User: The target is a bacterial DUF488 domain-containing protein: MDKTIPPHHVRIKRAYEPPAAEDGARILIDRLWPRGVKKEALALTEWTKALAPSTELRQWFNHDPALWDEFRRRYAAELRAQRPAFDALRERARHGVVTLVYSAHDETVNNAVAMRGFLLQRGGLDG

The starting binder is a nanobody, numbered sequentially along its chain: ELQLVESGGGLVQAGGSLTVSCAASGSTFSRFSLGWSRQAPGKERELVAEIDPKRLIFYADTVKGRFTISRDNAKNTLYLQMNSLKPEDTAMYYCAAQPTILEAKVKVEYWGQGTQVTVSG

Predicted complex (target, then binder):
């Protein structure tokens, strides 16, 4: 499908913030479970490790803003190897609100911000 | 706290053009996803167009090719240029702002009071 998604269908929330009804489908895209958070407190719809950056990529990036553009490029390449999972998430976001749940401390340069961009941009992973 | 005020509505002839604006005051405008929704009498409110902080854009199928959304973060203003207007576009047009990063104690949406657009056929 070549349809764009309303930007407010894809939201971002730290794992340590309380869940709310407005979150819609809550999708964890971290490779590891958030430390210290119980299953009930996270209230996940799905934990999709296939959509998390590799351990190597995450460690190399380490939320360095100077590496942000290259991180997004490499993350998109990893996600192309997981295209069915990415497409399934995009299709869910077409039909309703999805909240990307993440645990990183940096709220502006992290995997959830990158993923939101990929879901909303016209070229998807190839733009 | 973010306050939104729409303006620029009015009566326009079918086939004509009109620009509506939304001025924002309060919180940082540039962090919000901004959109226009409309509601005709007896109908549900529908999303018309939306533009996020990085200028990724959505249009409803009913307005694609006719309407253009834009934002000017320096002026804290959201615009909707409406061309080739039809009587079916008659509605109250509302500006909305929604944060993309959700936090406790932050409202999940802000709405303006609306501006009426009436298209005579």
């Amino acid at each position: 499908m070549d349809k764009t998604i309303p930007p407010h269908h894809v939201r971002i929330k730290r794992a340590y913030e309380p869940p709310a009804a407005e979150d819609g489908a809550r999708i964890l895209i971290d490779r590891l479970w958030p430390r210290g958070v119980k299953k009930e407190a996270l209230a996940l719809t799905e934990w999709t490790k296939a959509l998390a950056p590799s351990t190597e990529l995450r460690q190399w990036f380490n939320h360095d803003p100077a590496l942000w553009d290259e991180f997004r490029r490499r993350y998109a390449a990893e996600l192309r190897a997981q295209r069915p999972a990415f497409d399934a998430l995009r299709e869910r976001a077409r039909h309703g609100v999805v909240t990307l749940v993440y645990s990183a401390h940096d709220e502006t340069v992290n995997n959830a911000v990158a993923m939101r961009g990929f879901l909303l941009q016209r070229g998807g992973l190839d733009g | 706290e973010l306050q939104l005020v729409e303006s620029g509505g009015g009566l326009v002839q079918a086939g004509g053009s009109l620009t509506v604006s939304c001025a924002a005051s309060g919180s940082t405008f540039s962090r919000f996803s901004l959109g226009w929704s409309r509601q005709a009498p007896g109908k549900e409110r529908e999303l018309v167009a939306e533009i996020d902080p990085k200028r990724l854009i959505f249009y409803a199928d009913t307005v694609k090719g006719r309407f253009t959304i834009s934002r000017d973060n320096a002026k804290n203003t959201l615009y909707l240029q409406m061309n080739s207007l039809k009587p079916e576009d008659t509605a109250m047009y509302y500006c909305a702002a929604q944060p993309t990063i959700l936090e406790a104690k932050v409202k999940v949406e802000y709405w303006g009071q609306g501006t009426q657009v009436t298209v005579s056929g």

Model: None of these binders has been made or tested, so all structures and binding effects are predictions.

User: Would Q98F+E103T, both in CDR3, strengthen the binder's grip on the target?

Model: Yes, predicted binding strengthens. Phe98 lies against the target's His8, as Gln98 did. Glu103 sat near the target's Glu107, whereas neutral Thr103 just grazes target Glu17. The binder's Val108 also gains a backbone hydrogen bond to target Arg11. Aromatic packing and relief of charge repulsion may both help, but their effects cannot be separated. This variant becomes the reference.

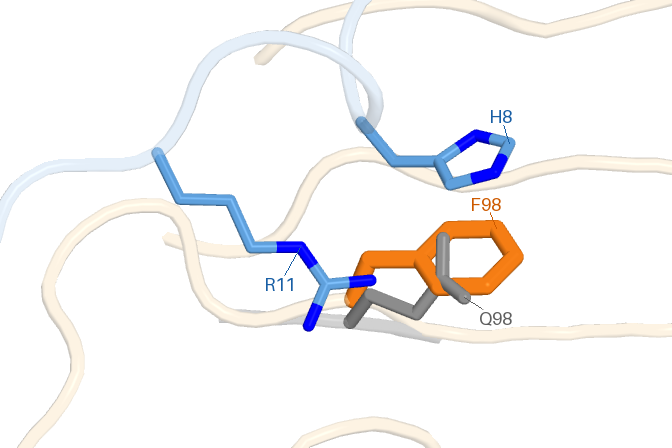
Q98F beside target His8 and Arg11, with the old side chain gray, the new one orange and target residues blue. Only one of the repeated predictions is pictured each time, with dashes for its possible hydrogen bonds; the discussion ignores those that don't recur across predictions.

User: Weaker or stronger: the binder with E50K+T100D?

Model: Much weaker in the prediction, with no reliable bound pose. In the reference, CDR2's Glu50 rests on target Pro7 and His8 and hydrogen-bonds to the side chain and backbone of His8. CDR3's Thr100 pairs its backbone with target Ile12 and touches target Arg116. Either new charge could disturb these contacts, and neither change is kept.

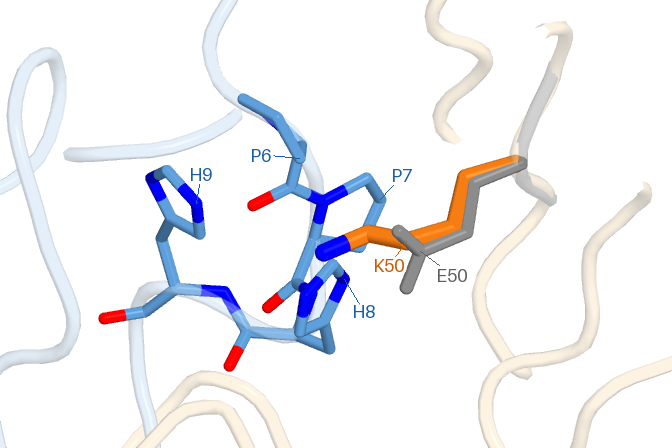
E50K overlaid on the reference pose, near target Pro6, Pro7, His8 and His9.

User: In the model, does E50V+F98M tighten or loosen the complex?

Model: It loosens it greatly, leaving no dependable placement. Glu50 and Phe98 both meet the target's His8. Valine cannot supply glutamate's hydrogen bonds, and methionine lacks the flat ring, so either loss might contribute.

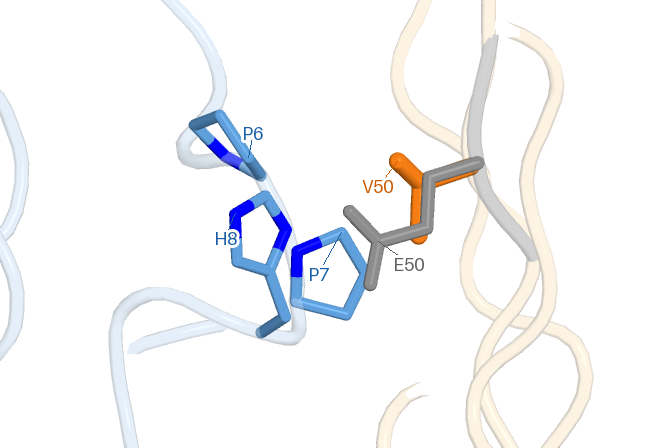
E50V placed on the reference pose, beside target Pro6, Pro7 and His8.

User: Imagine a binder differing from the reference only by V108P. How would its affinity compare?

Model: Its predicted affinity is higher, making it the new reference. Like valine, Pro108 in CDR3 lies against target Glu22 and hydrogen-bonds through its backbone to target Arg11. The binder's Pro99 gains a backbone hydrogen bond to that arginine, while its Phe58 loses contact with target Thr4. Proline restricts the backbone and may hold the loop in a shape that suits Arg11.

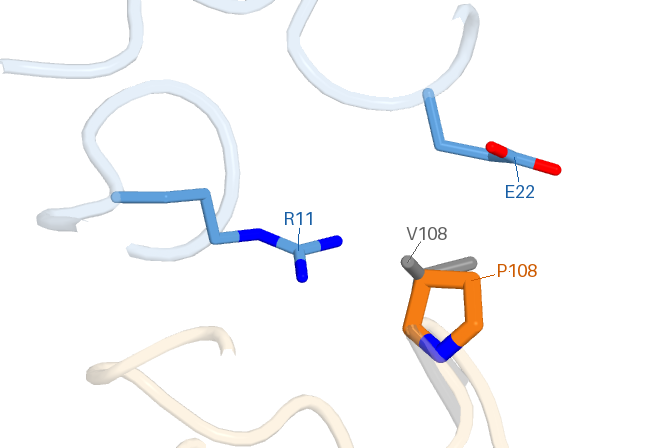
V108P with target Arg11 and Glu22.

User: Would E50I strengthen the grip?

Model: No, the predicted grip weakens sharply, and the binder has no convincing pose. Isoleucine offers a branched hydrocarbon where Glu50 offered hydrogen bonds to target His8. As this change comes alone, it suggests that hydrophobic packing cannot replace those polar contacts.

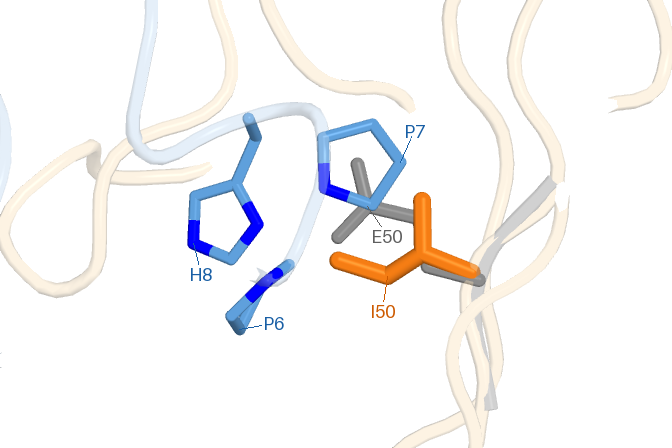
E50I superimposed on the reference pose, with target Pro6, Pro7 and His8.

User: Is the binder weaker or stronger with T100V?

Model: Stronger, the model predicts, and the change joins the reference. Val100 keeps threonine's backbone hydrogen bond with target Ile12 and its contact with target Arg116, and now also packs against Ile12. Swapping a hydroxyl for a methyl preserves the branched shape and probably suits that nonpolar neighbor better.

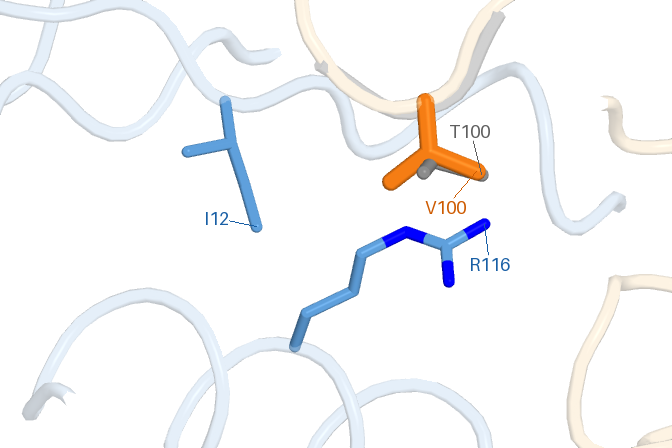
T100V with target Ile12 and Arg116.

User: Does E50S+T103K tighten or loosen the modelled complex?

Model: It loosens it. Ser50 still touches target Pro7 but loses the packing and hydrogen bonds with His8. Lys103 keeps threonine's contact with target Glu17 and adds a salt bridge to target Glu107. Elsewhere, the binder's Ala104 reaches target Pro18, and its Pro99 loses the bond to target Arg11. The gains apparently fail to cover the losses, though the effect of Lys103 alone is unknown.

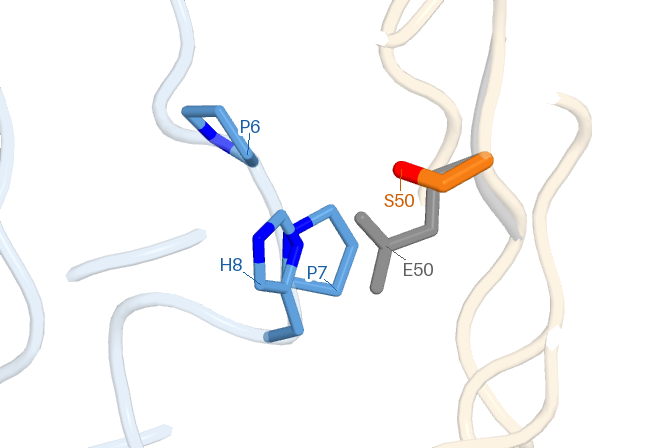
E50S beside target Pro6, Pro7 and His8.

User: Suppose only D52I separates a variant from the reference. How does its affinity compare?

Model: It is predicted to be far lower. Asp52 in CDR2 touches target Pro7 and forms a salt bridge with target Arg116. Isoleucine retains only the proline contact, and the binder's Leu56 loses touch with target Gln121. The missing charge pair is the likeliest cause.

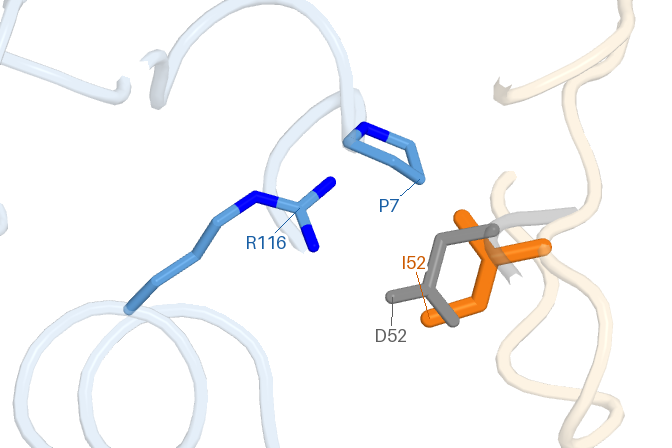
D52I with target Pro7 and Arg116.

User: Would P108Q give the binder a firmer hold?

Model: No, the computed hold weakens. Pro108 engages target Arg11 and Glu22, while Gln108 makes no lasting contact. The binder's Pro99 also loses its bond to Arg11, and its Thr103 comes away from target Glu17. These wider losses fit the idea that proline organizes CDR3.

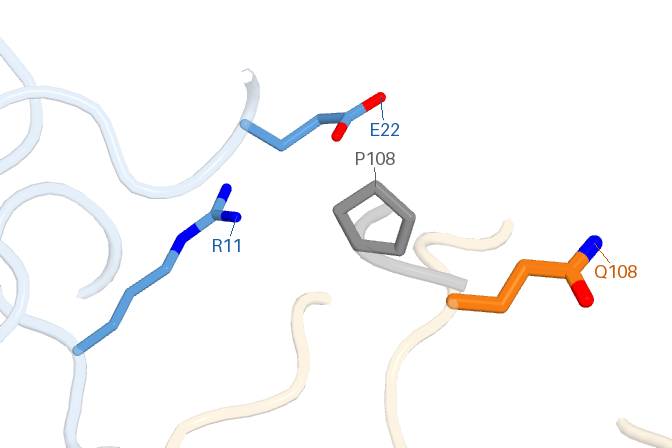
P108Q with target Arg11 and Glu22.

User: Weaker or stronger with E50F?

Model: Far weaker by prediction, without a trustworthy bound arrangement. A phenyl ring can in principle pack against proline or histidine, but it cannot reproduce Glu50's hydrogen bonds to target His8, and it may also crowd the site.

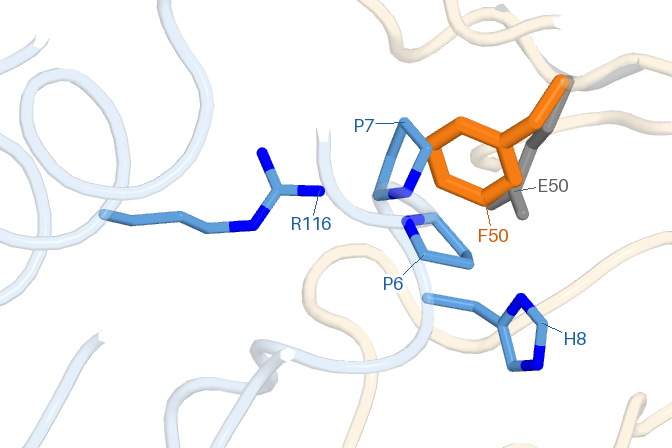
E50F overlaid on the reference pose, near target Pro6, Pro7, His8 and Arg116.

User: In the computation, does S33K+V100E tighten or loosen the complex?

Model: It loosens it severely, and no reliable pose emerges. Ser33 in CDR1 only brushes target Pro7, His8 and Arg116, so a long lysine may not fit. Glu100 would put a charge where valine meets target Ile12, albeit near the positive Arg116. Either change, or both, could be responsible.

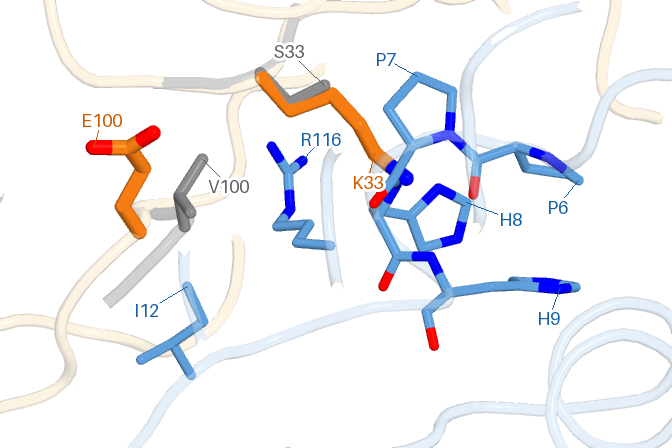
S33K+V100E laid onto the reference pose, with target residues including Pro7, His8, Ile12 and Arg116.

User: Picture the reference with just L56I+E109D. How would affinity compare?

Model: Predicted affinity is comparable, so the reference stands. Leu56 in CDR2 touches target Leu120 and Gln121, while isoleucine touches only Leu120. In CDR3, Asp109 forms a salt bridge with target Arg11, which Glu109 hardly contacted. The effects may cancel, or both may be small.

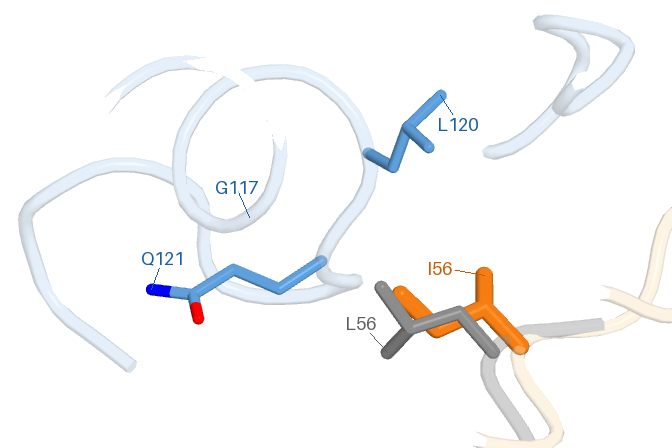
L56I beside target Gly117, Leu120 and Gln121.

User: Would L102K strengthen binding?

Model: No, modelled binding weakens. Leu102 in CDR3 lies against target Arg11 and Lys13 and pairs its backbone with target Ile12. Lysine keeps all this, adding a salt bridge to target Asp23 and a hydrogen bond to the backbone of target Glu22. However, it brings positive charge close to Arg11, and the binder's Pro99 loses its bond there. Repulsion and the cost of stripping water from lysine may outweigh the additions.

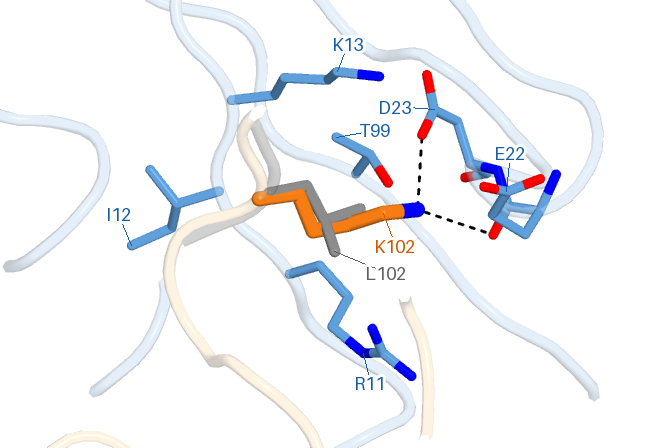
L102K among target Arg11, Ile12, Lys13, Glu22, Asp23 and Thr99.

User: Weaker or stronger: the variant carrying E50N+T103E?

Model: Much weaker in the model, which cannot place it with confidence. Asparagine is shorter than Glu50 and neutral, so it may miss the hydrogen bonds to target His8. Glu103 replaces the threonine touching target Glu17 and restores the charge that originally sat near target Glu107. Their separate shares are unclear.

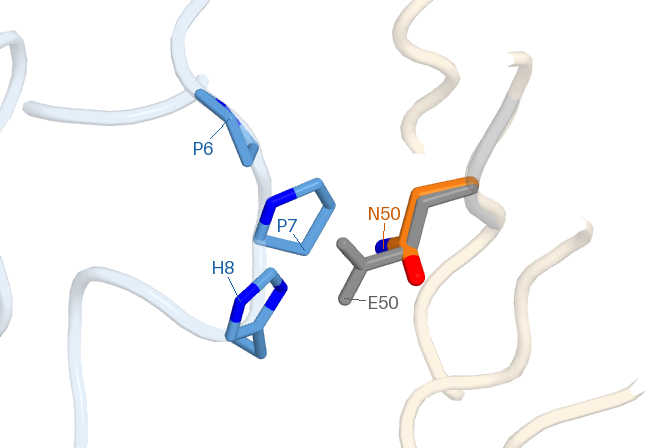
E50N set on the reference pose, beside target Pro6, Pro7 and His8.

User: Does F98L make the computed complex tighter or looser?

Model: Looser. In the current reference, Phe98 packs against both His8 and Arg11 of the target, whereas leucine reaches only His8. The broad aromatic ring seems to span the two in a way the smaller hydrophobic side chain cannot.

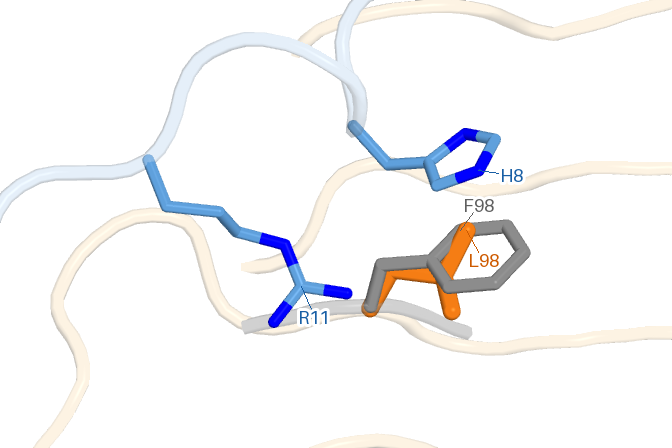
F98L with target His8 and Arg11.

User: If a variant differs only by T28G+R55G, how does its affinity compare?

Model: Expected affinity is roughly unchanged, and the reference stays. Neither Thr28 in CDR1 nor Arg55 in CDR2 makes a persistent target contact, and neither glycine does. These side chains appear to contribute little despite belonging to binding loops.

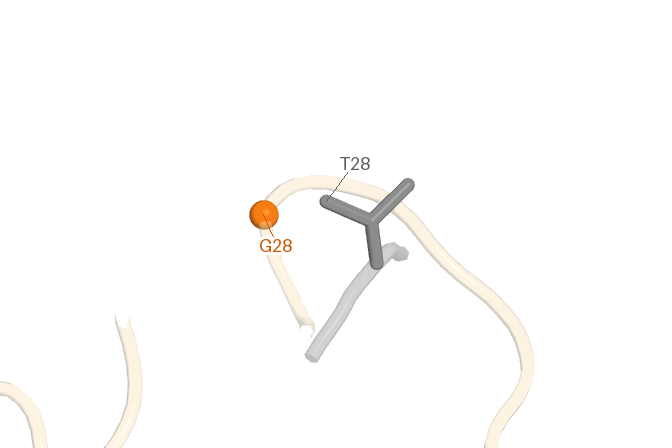
T28G, with no target residue near enough to be drawn.

User: Would L56I on its own strengthen the grip?

Model: No, predicted binding stays about where it was, and leucine is retained. Ile56 again keeps target Leu120 and gives up Gln121, so that contact looks dispensable. This also implies that the salt bridge from the binder's Asp109 added little in the earlier pair.

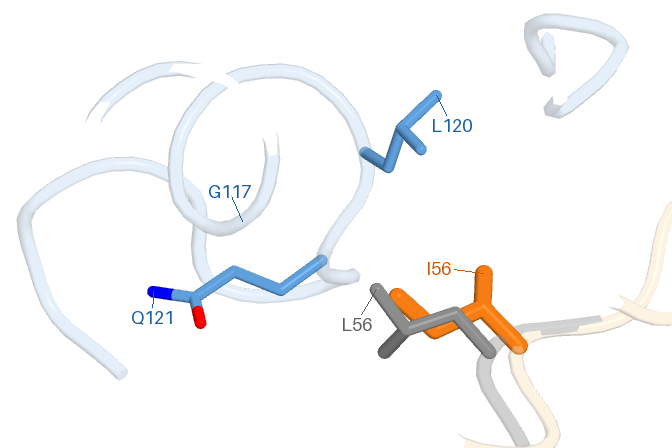
L56I with target Gly117, Leu120 and Gln121.

User: Is binding weaker or stronger with F98E?

Model: Far weaker, according to the prediction. Glu98 forms a salt bridge with target Arg11 but loses the ring's packing against it and His8. The binder's Pro99 and Pro108 also lose their backbone hydrogen bonds to Arg11. The charge pair seems a poor substitute for that network.

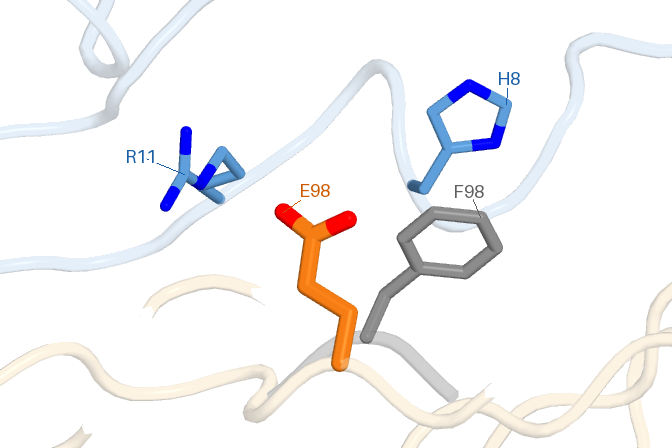
F98E beside target His8 and Arg11.

User: Which variant ranks best overall?

Model: The one carrying Q98F+T100V+E103T+V108P, which has a confidently modelled interface and is predicted to bind far better than the start.

Its sequence is: ELQLVESGGGLVQAGGSLTVSCAASGSTFSRFSLGWSRQAPGKERELVAEIDPKRLIFYADTVKGRFTISRDNAKNTLYLQMNSLKPEDTAMYYCAAFPVILTAKVKPEYWGQGTQVTVSG

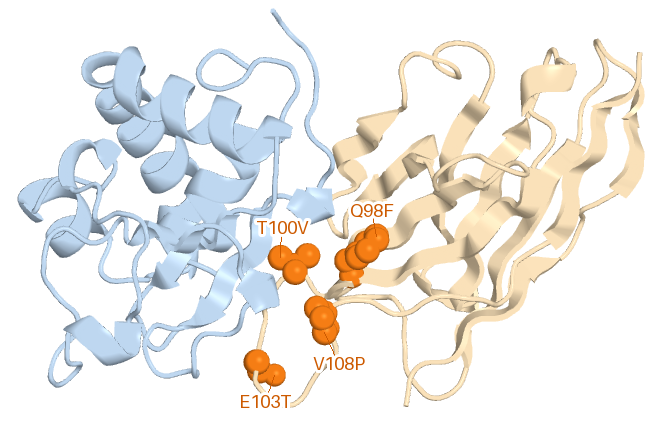
The whole final complex, with the target pale blue, the binder pale orange and side chains that differ from the start as orange spheres.

User: What does this target want from a binder?

Model: In CDR2, the predictions favor acidic anchors: Glu50 hydrogen-bonding to target His8, and Asp52 pairing with target Arg116. Beside them, the binder's Leu47 and Phe58 cover target Pro6.

In CDR3, they favor mostly nonpolar side chains around backbone hydrogen bonds to the target strand from Arg11 to Lys13. That means an aromatic ring at binder position 98, valine at 100, leucine at 102 and proline at 108. A nonacidic residue at 103 looks sensible, though that position never changes alone. Position 56 accepts leucine or isoleucine, and 28 and 55 tolerate glycine.

The predictions argue against replacing either anchor, removing the ring at 98 or putting lysine at 102. Acids at 100 are also suspect, although they appear only in paired changes. A new salt bridge is not favored when it comes with the loss of existing contacts to the target's His8 or Arg11.